The binder covered a patch on a carrier domain-containing protein from Rhodococcus: a largely hydrophobic helix face, flanked by loops bearing several acidic side chains. The binder was an antibody Fv, with a heavy chain (HC) and a light chain (LC).

Target sequence: MQRSQFDSVLAALAPESVVAPDRPFSQSSIDSLGVVNILVAIEDAFGVEFDEQSLTAGMALSPDVLFDTVSNLAAA

Starting design: VH: EVKLEESGGGLVQPGGSMKLSCATSGFTSSYYLIDWVRQSPEKGLEWVAEILIYRYPSATYYAESVKGRFTISRDDSKRRVYLQMNTLRAEDTGIYYCTGIDVDLGTFAYWGQGTLVTVSA VL: DVVMTQTPLSLPVSLGNQASISCRSSQSLLNSQGDNSLHWYLQKPGQSPKLLIYKASNRASGVPDRFSGSGSGTDFTLKISRVEAEDLGVYFCSQRVQILVTFGSGTKLEIK

Folding the sequences together gives this model.
């Protein structure tokens, strides 16, 4: 999976606040509804389905962590 | 109609534990967000925790003041959300509200009646 | 954290007069969808808070049109054009521009 494709999906939903790849969403100008919308859009765009074992970062979830998660799910 | 009802509050000593329960019903969307908000005379309204009710049971968020001491959880079979409170302190005293976010309004549209938690020696 | 500053803390008003409550935030509440994520609640004596205004200016269902919200960015106002006895209580603003929600300290509306 290409990082540039992931970044394009993310930017369409929260362009300025989520271009910092190592910043947790919890420290960005995005609320929990915004985060859910990103998760749903990523599932749709990359044909993956998040579950309990794949989403464990909690408050530490960032674009980098999410990209690694999606990459691991897509490789399976 | 959405209905939220809290229970489990009471008197507890500092360092003790308590588990609050929120009965939830009437949500019609494929996902919804349930929060705990507490109220005290000293601090007013203070957001405590949030859980996403969907297929992501580990999507939880906590205020820094309770992180590591409180755990929000769910039991889908009973339609309940819980707040496990450990290592309680006097500053945790207050009325605890279970609230729900309306996805279209983007904020706390649904509130329970509250349950009182008193942390006192 | 986004700090919410609410003024005044106490607001005595005569019935039929206008009331105005200010809420200011330490950073912009404008979100990526163009909404101001600023909300107003009324807590009547002995009751839970209830949603009054969402996204700065939209009245929740059942809220009379004498309530209006305005403002953008960091500076917001709630107005009651003609205060009635049922409007007594504490008014809170809140932000949800971030996951970490914060509230104003409240404004107690009292009848003179």

All structures were predicted, and every binding outcome was computed from them rather than measured. Numbering runs sequentially along each chain, without an antibody scheme. Binder residues are marked HC or LC; unmarked ones belong to the target.

## Round 1: LC Arg96

Computationally, the binder carrying proline in place of LC Arg96 bound far less favorably than the starting design. Arginine had formed a salt bridge with the target's Asp31 and a hydrogen bond to Ser32, whereas proline only grazed Asp31. Those losses need not have been the cause, since proline's rigid backbone may have distorted the CDR-L3 loop.

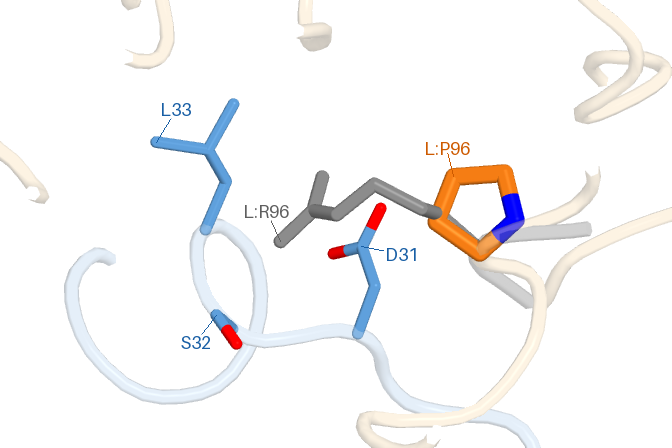
Proline (orange) in place of LC Arg96 (gray), with target Asp31, Ser32 and Leu33 (blue). Only one of the repeated predictions is pictured each time, with dashes for its possible hydrogen bonds; only those that persist from model to model count as bonds in the text.

## Round 2: LC Val97

The variant with tyrosine in place of LC Val97 was predicted to perform worse than the current lead, still the starting design. A backbone hydrogen bond with Ile30 gave way to a bond to the backbone of Ser28. The binder shifted, perhaps to accommodate the ring, and LC Ile99 lost its packing against Ser26 and Asp31.

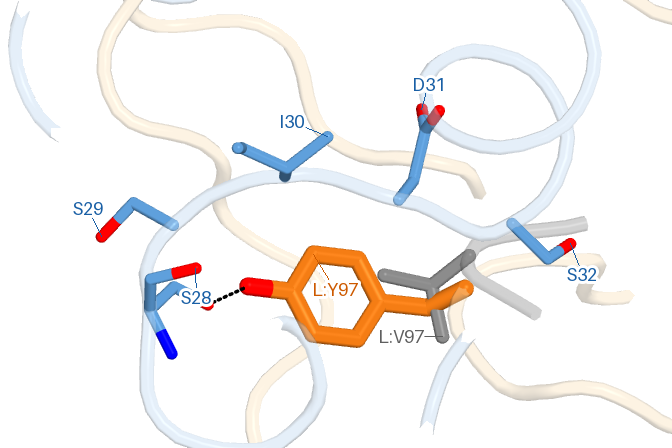
Tyrosine in place of LC Val97 near target Ser28 to Ser32, with the old binder overlaid on the new pose.

## Round 3: HC Pro57 and LC Arg96

With alanine in place of HC Pro57 and glycine in place of LC Arg96, the modelled binder gripped more tightly and became the current lead. In CDR-H2, proline had rested on Glu52, while alanine settled against Phe50, Asp51 and Leu55. Nearby, HC Tyr54 gained contact with Leu39, HC Ser58 a backbone hydrogen bond with Leu55, and HC Thr60 contact with the target's Ala57.

Glycine gave up arginine's polar bonds, so these were evidently dispensable here. Packing between HC Leu33 and target Leu33, and between LC Ile99 and Ser32, also lapsed. A better seated CDR-H2 may have outweighed the losses, but neither swap could be credited alone.

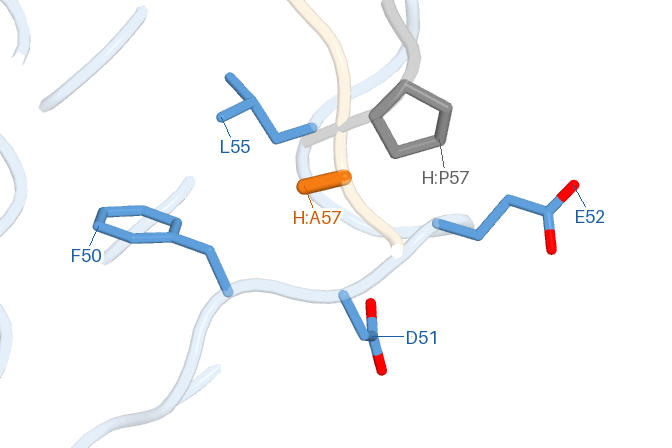
Alanine in place of HC Pro57 near target Phe50, Asp51, Glu52 and Leu55, with the old binder overlaid on the new pose.

## Round 4: LC Ile99

For phenylalanine in place of LC Ile99, binding was expected to fall sharply. Isoleucine had nestled against Phe25, Ser26 and Asp31 while its backbone hydrogen-bonded with that of Ile30. The variant could not be placed reliably on the target. Both side chains are hydrophobic, which suggested that shape mattered here.

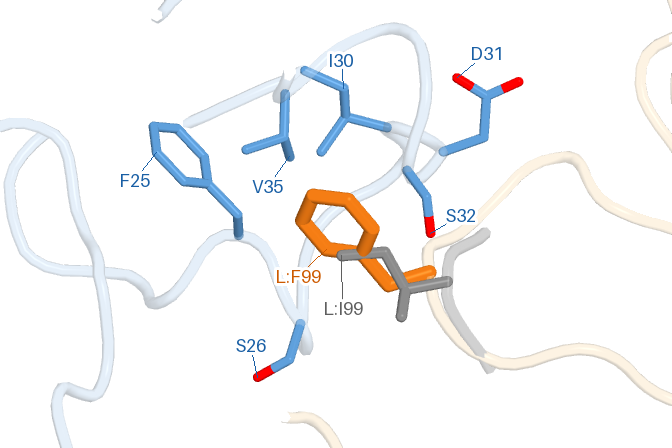
Phenylalanine in place of LC Ile99, overlaid on the earlier pose near target Phe25, Ser26, Ile30 and Asp31.

## Round 5: LC Ile99

Proline in place of LC Ile99 seemed to leave predicted affinity far lower. No dependable binding arrangement emerged. Proline lacks a backbone NH and restricts the chain, so it may have disrupted both the pairing with Ile30 and the surrounding packing.

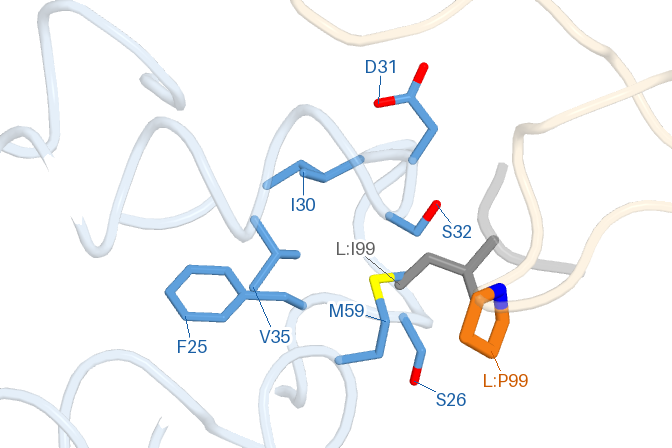
Proline in place of LC Ile99, with target Phe25, Ser26, Ile30 and Asp31.

## Round 6: HC Tyr56

Computationally, the binder carrying phenylalanine in place of HC Tyr56 bound more favorably than the current lead, and replaced it. Either ring merely brushed Glu52, so direct contacts did not explain the gain. Removing the hydroxyl may have let the loop adjust, since HC Thr60 gained a backbone hydrogen bond with the target's Ala57.

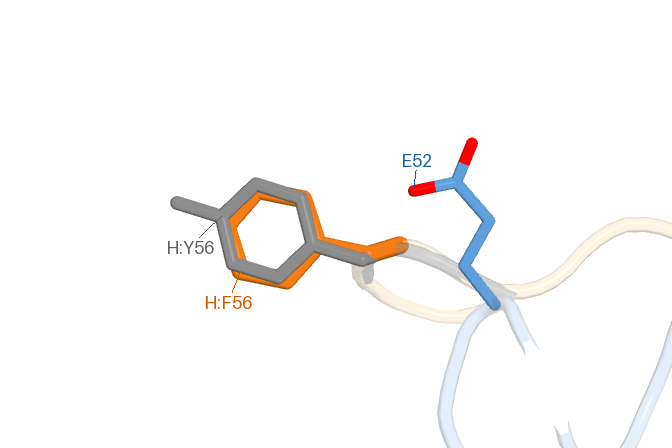
Phenylalanine in place of HC Tyr56, with target Glu52.

## Round 7: HC Tyr31 and HC Arg55

The variant with isoleucine in place of HC Tyr31 and phenylalanine in place of HC Arg55 performed far worse in prediction than the current lead. The CDR-H1 tyrosine had lain against Val36, while arginine had formed salt bridges with Glu43 and Glu49 and a hydrogen bond to the Phe50 backbone. The variant's placement was uncertain. Losing a positive charge beside acidic residues was a plausible cause, though the swaps were not tested separately.

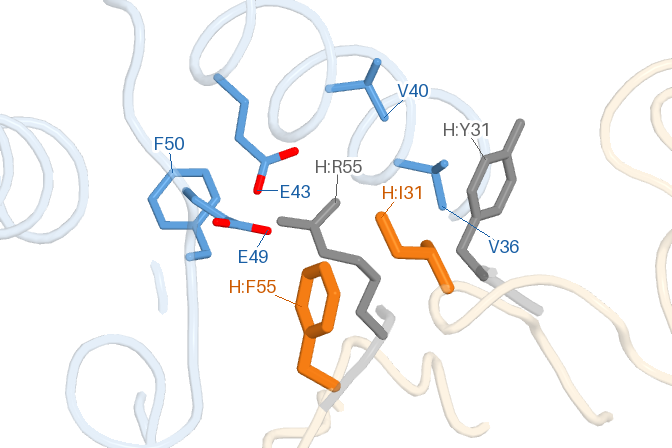
Isoleucine in place of HC Tyr31 and phenylalanine in place of HC Arg55, with target Val36, Glu43, Glu49 and Phe50.

## Round 8: HC Glu50

With serine in place of HC Glu50, the modelled binder gripped far less tightly. Glutamate had hydrogen-bonded to Ser32; serine, probably too short to reach, made no lasting contact. The binder shifted, bringing HC Tyr31 onto target Leu33 but losing HC contacts with Ser32, Val35 and Leu39 along the helix.

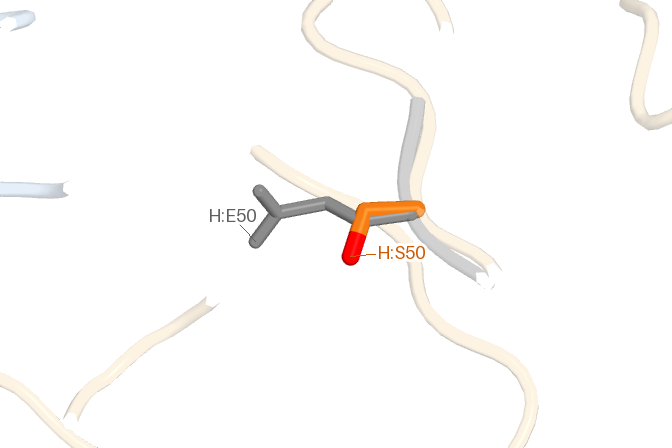
Serine in place of HC Glu50, with the old binder overlaid on the new pose and no target residue close enough to draw.

## Round 9: HC Tyr54

For isoleucine in place of HC Tyr54, binding was expected to rise, and this variant became the current lead. Tyrosine had touched Leu39, Val40, Glu43 and Phe50, with a hydrogen bond to Glu43. Isoleucine kept only the hydrophobic contact with Leu39. Meanwhile, HC Tyr31 left Val36 and bonded to Glu43, and HC Leu33 took up Val36. The smaller side chain may have let its neighbors fit the helix better.

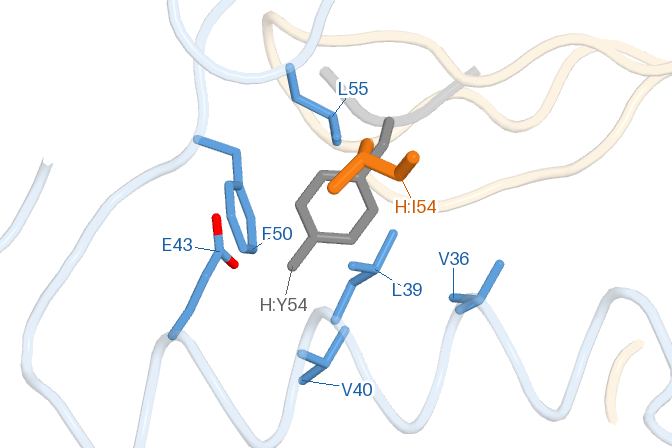
Isoleucine in place of HC Tyr54, with target Leu39, Val40, Glu43 and Phe50.

## Round 10: LC Gln98 and LC Ile99

Isoleucine in place of LC Gln98, together with tryptophan in place of LC Ile99, appeared to leave computed affinity far lower. Glutamine had only skimmed the target loop around Ile30, where LC Ile99 had been seated. In a shifted pose, the new isoleucine met Ser32, Leu33 and Val36, and tryptophan met Ser32, Gly58 and Met59. HC Tyr31 lost its bond to Glu43. The new contacts apparently could not make up for the old arrangement.

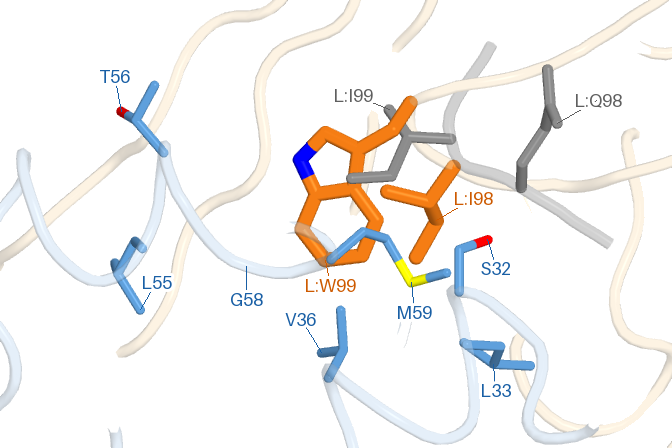
Isoleucine in place of LC Gln98 and tryptophan in place of LC Ile99 near target Ser32, Leu33, Val36 and Met59, with the old binder overlaid on the new pose.

## Round 11: HC Glu50 and HC Val103

Computationally, the binder carrying serine in place of both HC Glu50 and HC Val103 bound far less favorably than the current lead. Glutamate had bonded to Ser32, and the CDR-H3 valine had covered target Leu33; without them, no trustworthy pose was found. The HC Glu50 swap had been very costly alone, so the valine's contribution remained unclear.

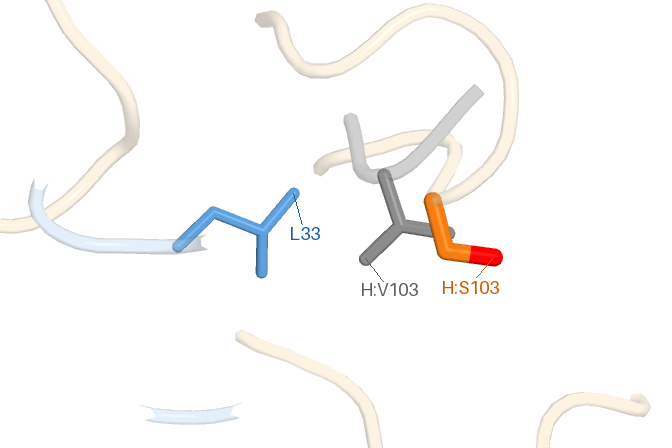
Serine in place of HC Val103, with target Leu33.

## Round 12: LC Val97

The variant with tryptophan in place of LC Val97 was predicted to perform far worse than the current lead. Valine had only lightly touched Ser29, Ile30 and Asp31, yet the variant had no convincing placement. Taken with the earlier tyrosine swap, this suggested little room for a large ring.

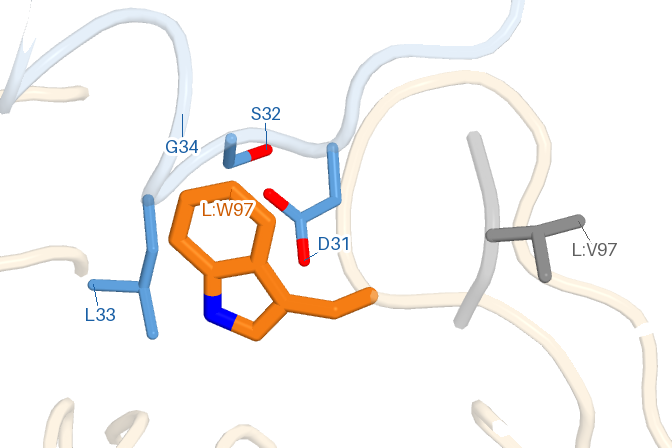
Tryptophan in place of LC Val97, overlaid on the earlier pose near target Asp31 to Gly34.

## Round 13: HC Ala57

With phenylalanine in place of HC Ala57, the modelled grip was far weaker. The ring kept alanine's partners, Phe50, Asp51 and Leu55, and added Leu39 and Glu52. However, HC Arg55 lost its salt bridge with Glu49, and HC Tyr31 its hydrogen bond to Glu43. The extra bulk probably cost more in polar bonds than it gained in packing.

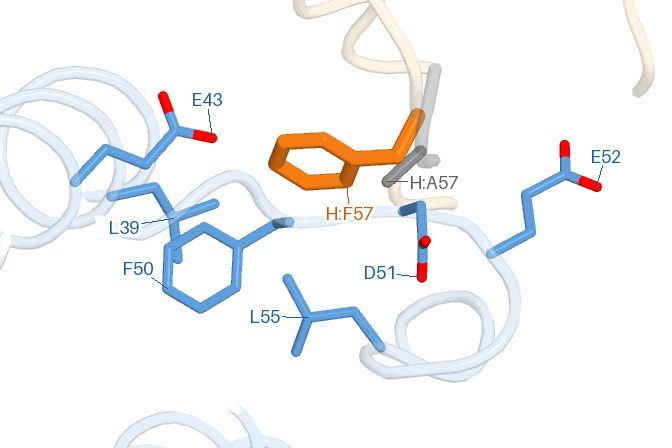
Phenylalanine in place of HC Ala57, with target Leu39, Phe50, Asp51, Glu52 and Leu55.

## Round 14: HC Ala57 and LC Ile99

For phenylalanine in place of HC Ala57 and threonine in place of LC Ile99, binding was expected to drop steeply. The original residues had held the loops on either side of the helix, and the variant could not be positioned with confidence. Polar threonine may have suited Phe25 poorly, but the phenylalanine swap alone had already caused a large decline.

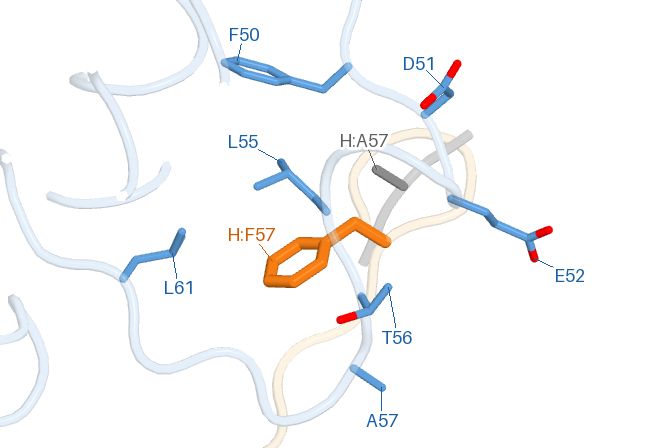
Phenylalanine in place of HC Ala57, with target Phe50, Asp51, Glu52 and Leu55.

## Round 15: LC Leu100

Valine in place of LC Leu100 seemed to leave predicted affinity about where it was, and the current lead was retained. Leucine had scarcely reached Ser26, and valine made no consistent contact, so there was probably little to lose.

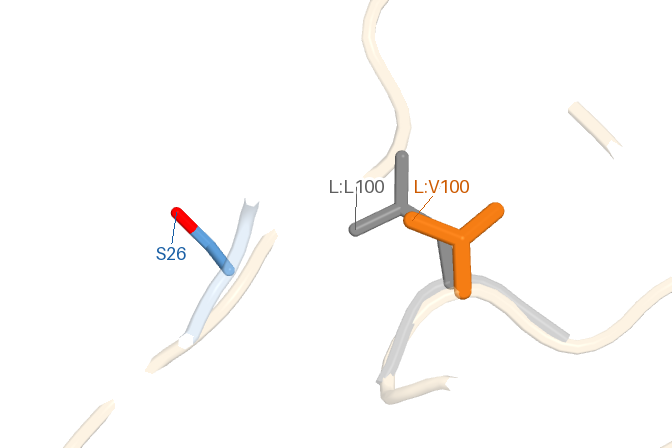
Valine in place of LC Leu100, with target Ser26.

## The final design

The best design came from round 9 and was predicted to bind far better than the start. It carried isoleucine in place of HC Tyr54, phenylalanine in place of HC Tyr56, alanine in place of HC Pro57 and glycine in place of LC Arg96.

Final sequence: VH: EVKLEESGGGLVQPGGSMKLSCATSGFTSSYYLIDWVRQSPEKGLEWVAEILIIRFASATYYAESVKGRFTISRDDSKRRVYLQMNTLRAEDTGIYYCTGIDVDLGTFAYWGQGTLVTVSA VL: DVVMTQTPLSLPVSLGNQASISCRSSQSLLNSQGDNSLHWYLQKPGQSPKLLIYKASNRASGVPDRFSGSGSGTDFTLKISRVEAEDLGVYFCSQGVQILVTFGSGTKLEIK

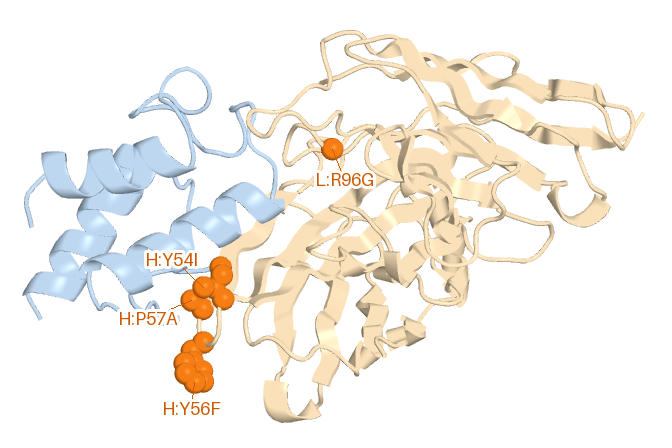
The final complex, with the target pale blue, the binder pale orange and side chains that differ from the start as orange spheres.

On the target's helix, the predictions favored aliphatic side chains: HC Leu33, HC Leu52, HC Ile54, HC Ile101 and HC Val103 together covered target Leu33, Val35, Val36 and Leu39. Around these, they favored long polar partners, with HC Glu50 reaching Ser32, HC Tyr31 bonding to Glu43 and positively charged HC Arg55 pairing with Glu49.

At the flanking loops, they favored small HC Ala57 against Phe50, Asp51 and Leu55, with HC Phe56 beside it, and branched LC Ile99 against Phe25, its backbone paired with Ile30. They argued against shortening HC Glu50 to serine, putting proline at LC positions 96 or 99, and placing large rings at HC position 57 or LC positions 97 and 99.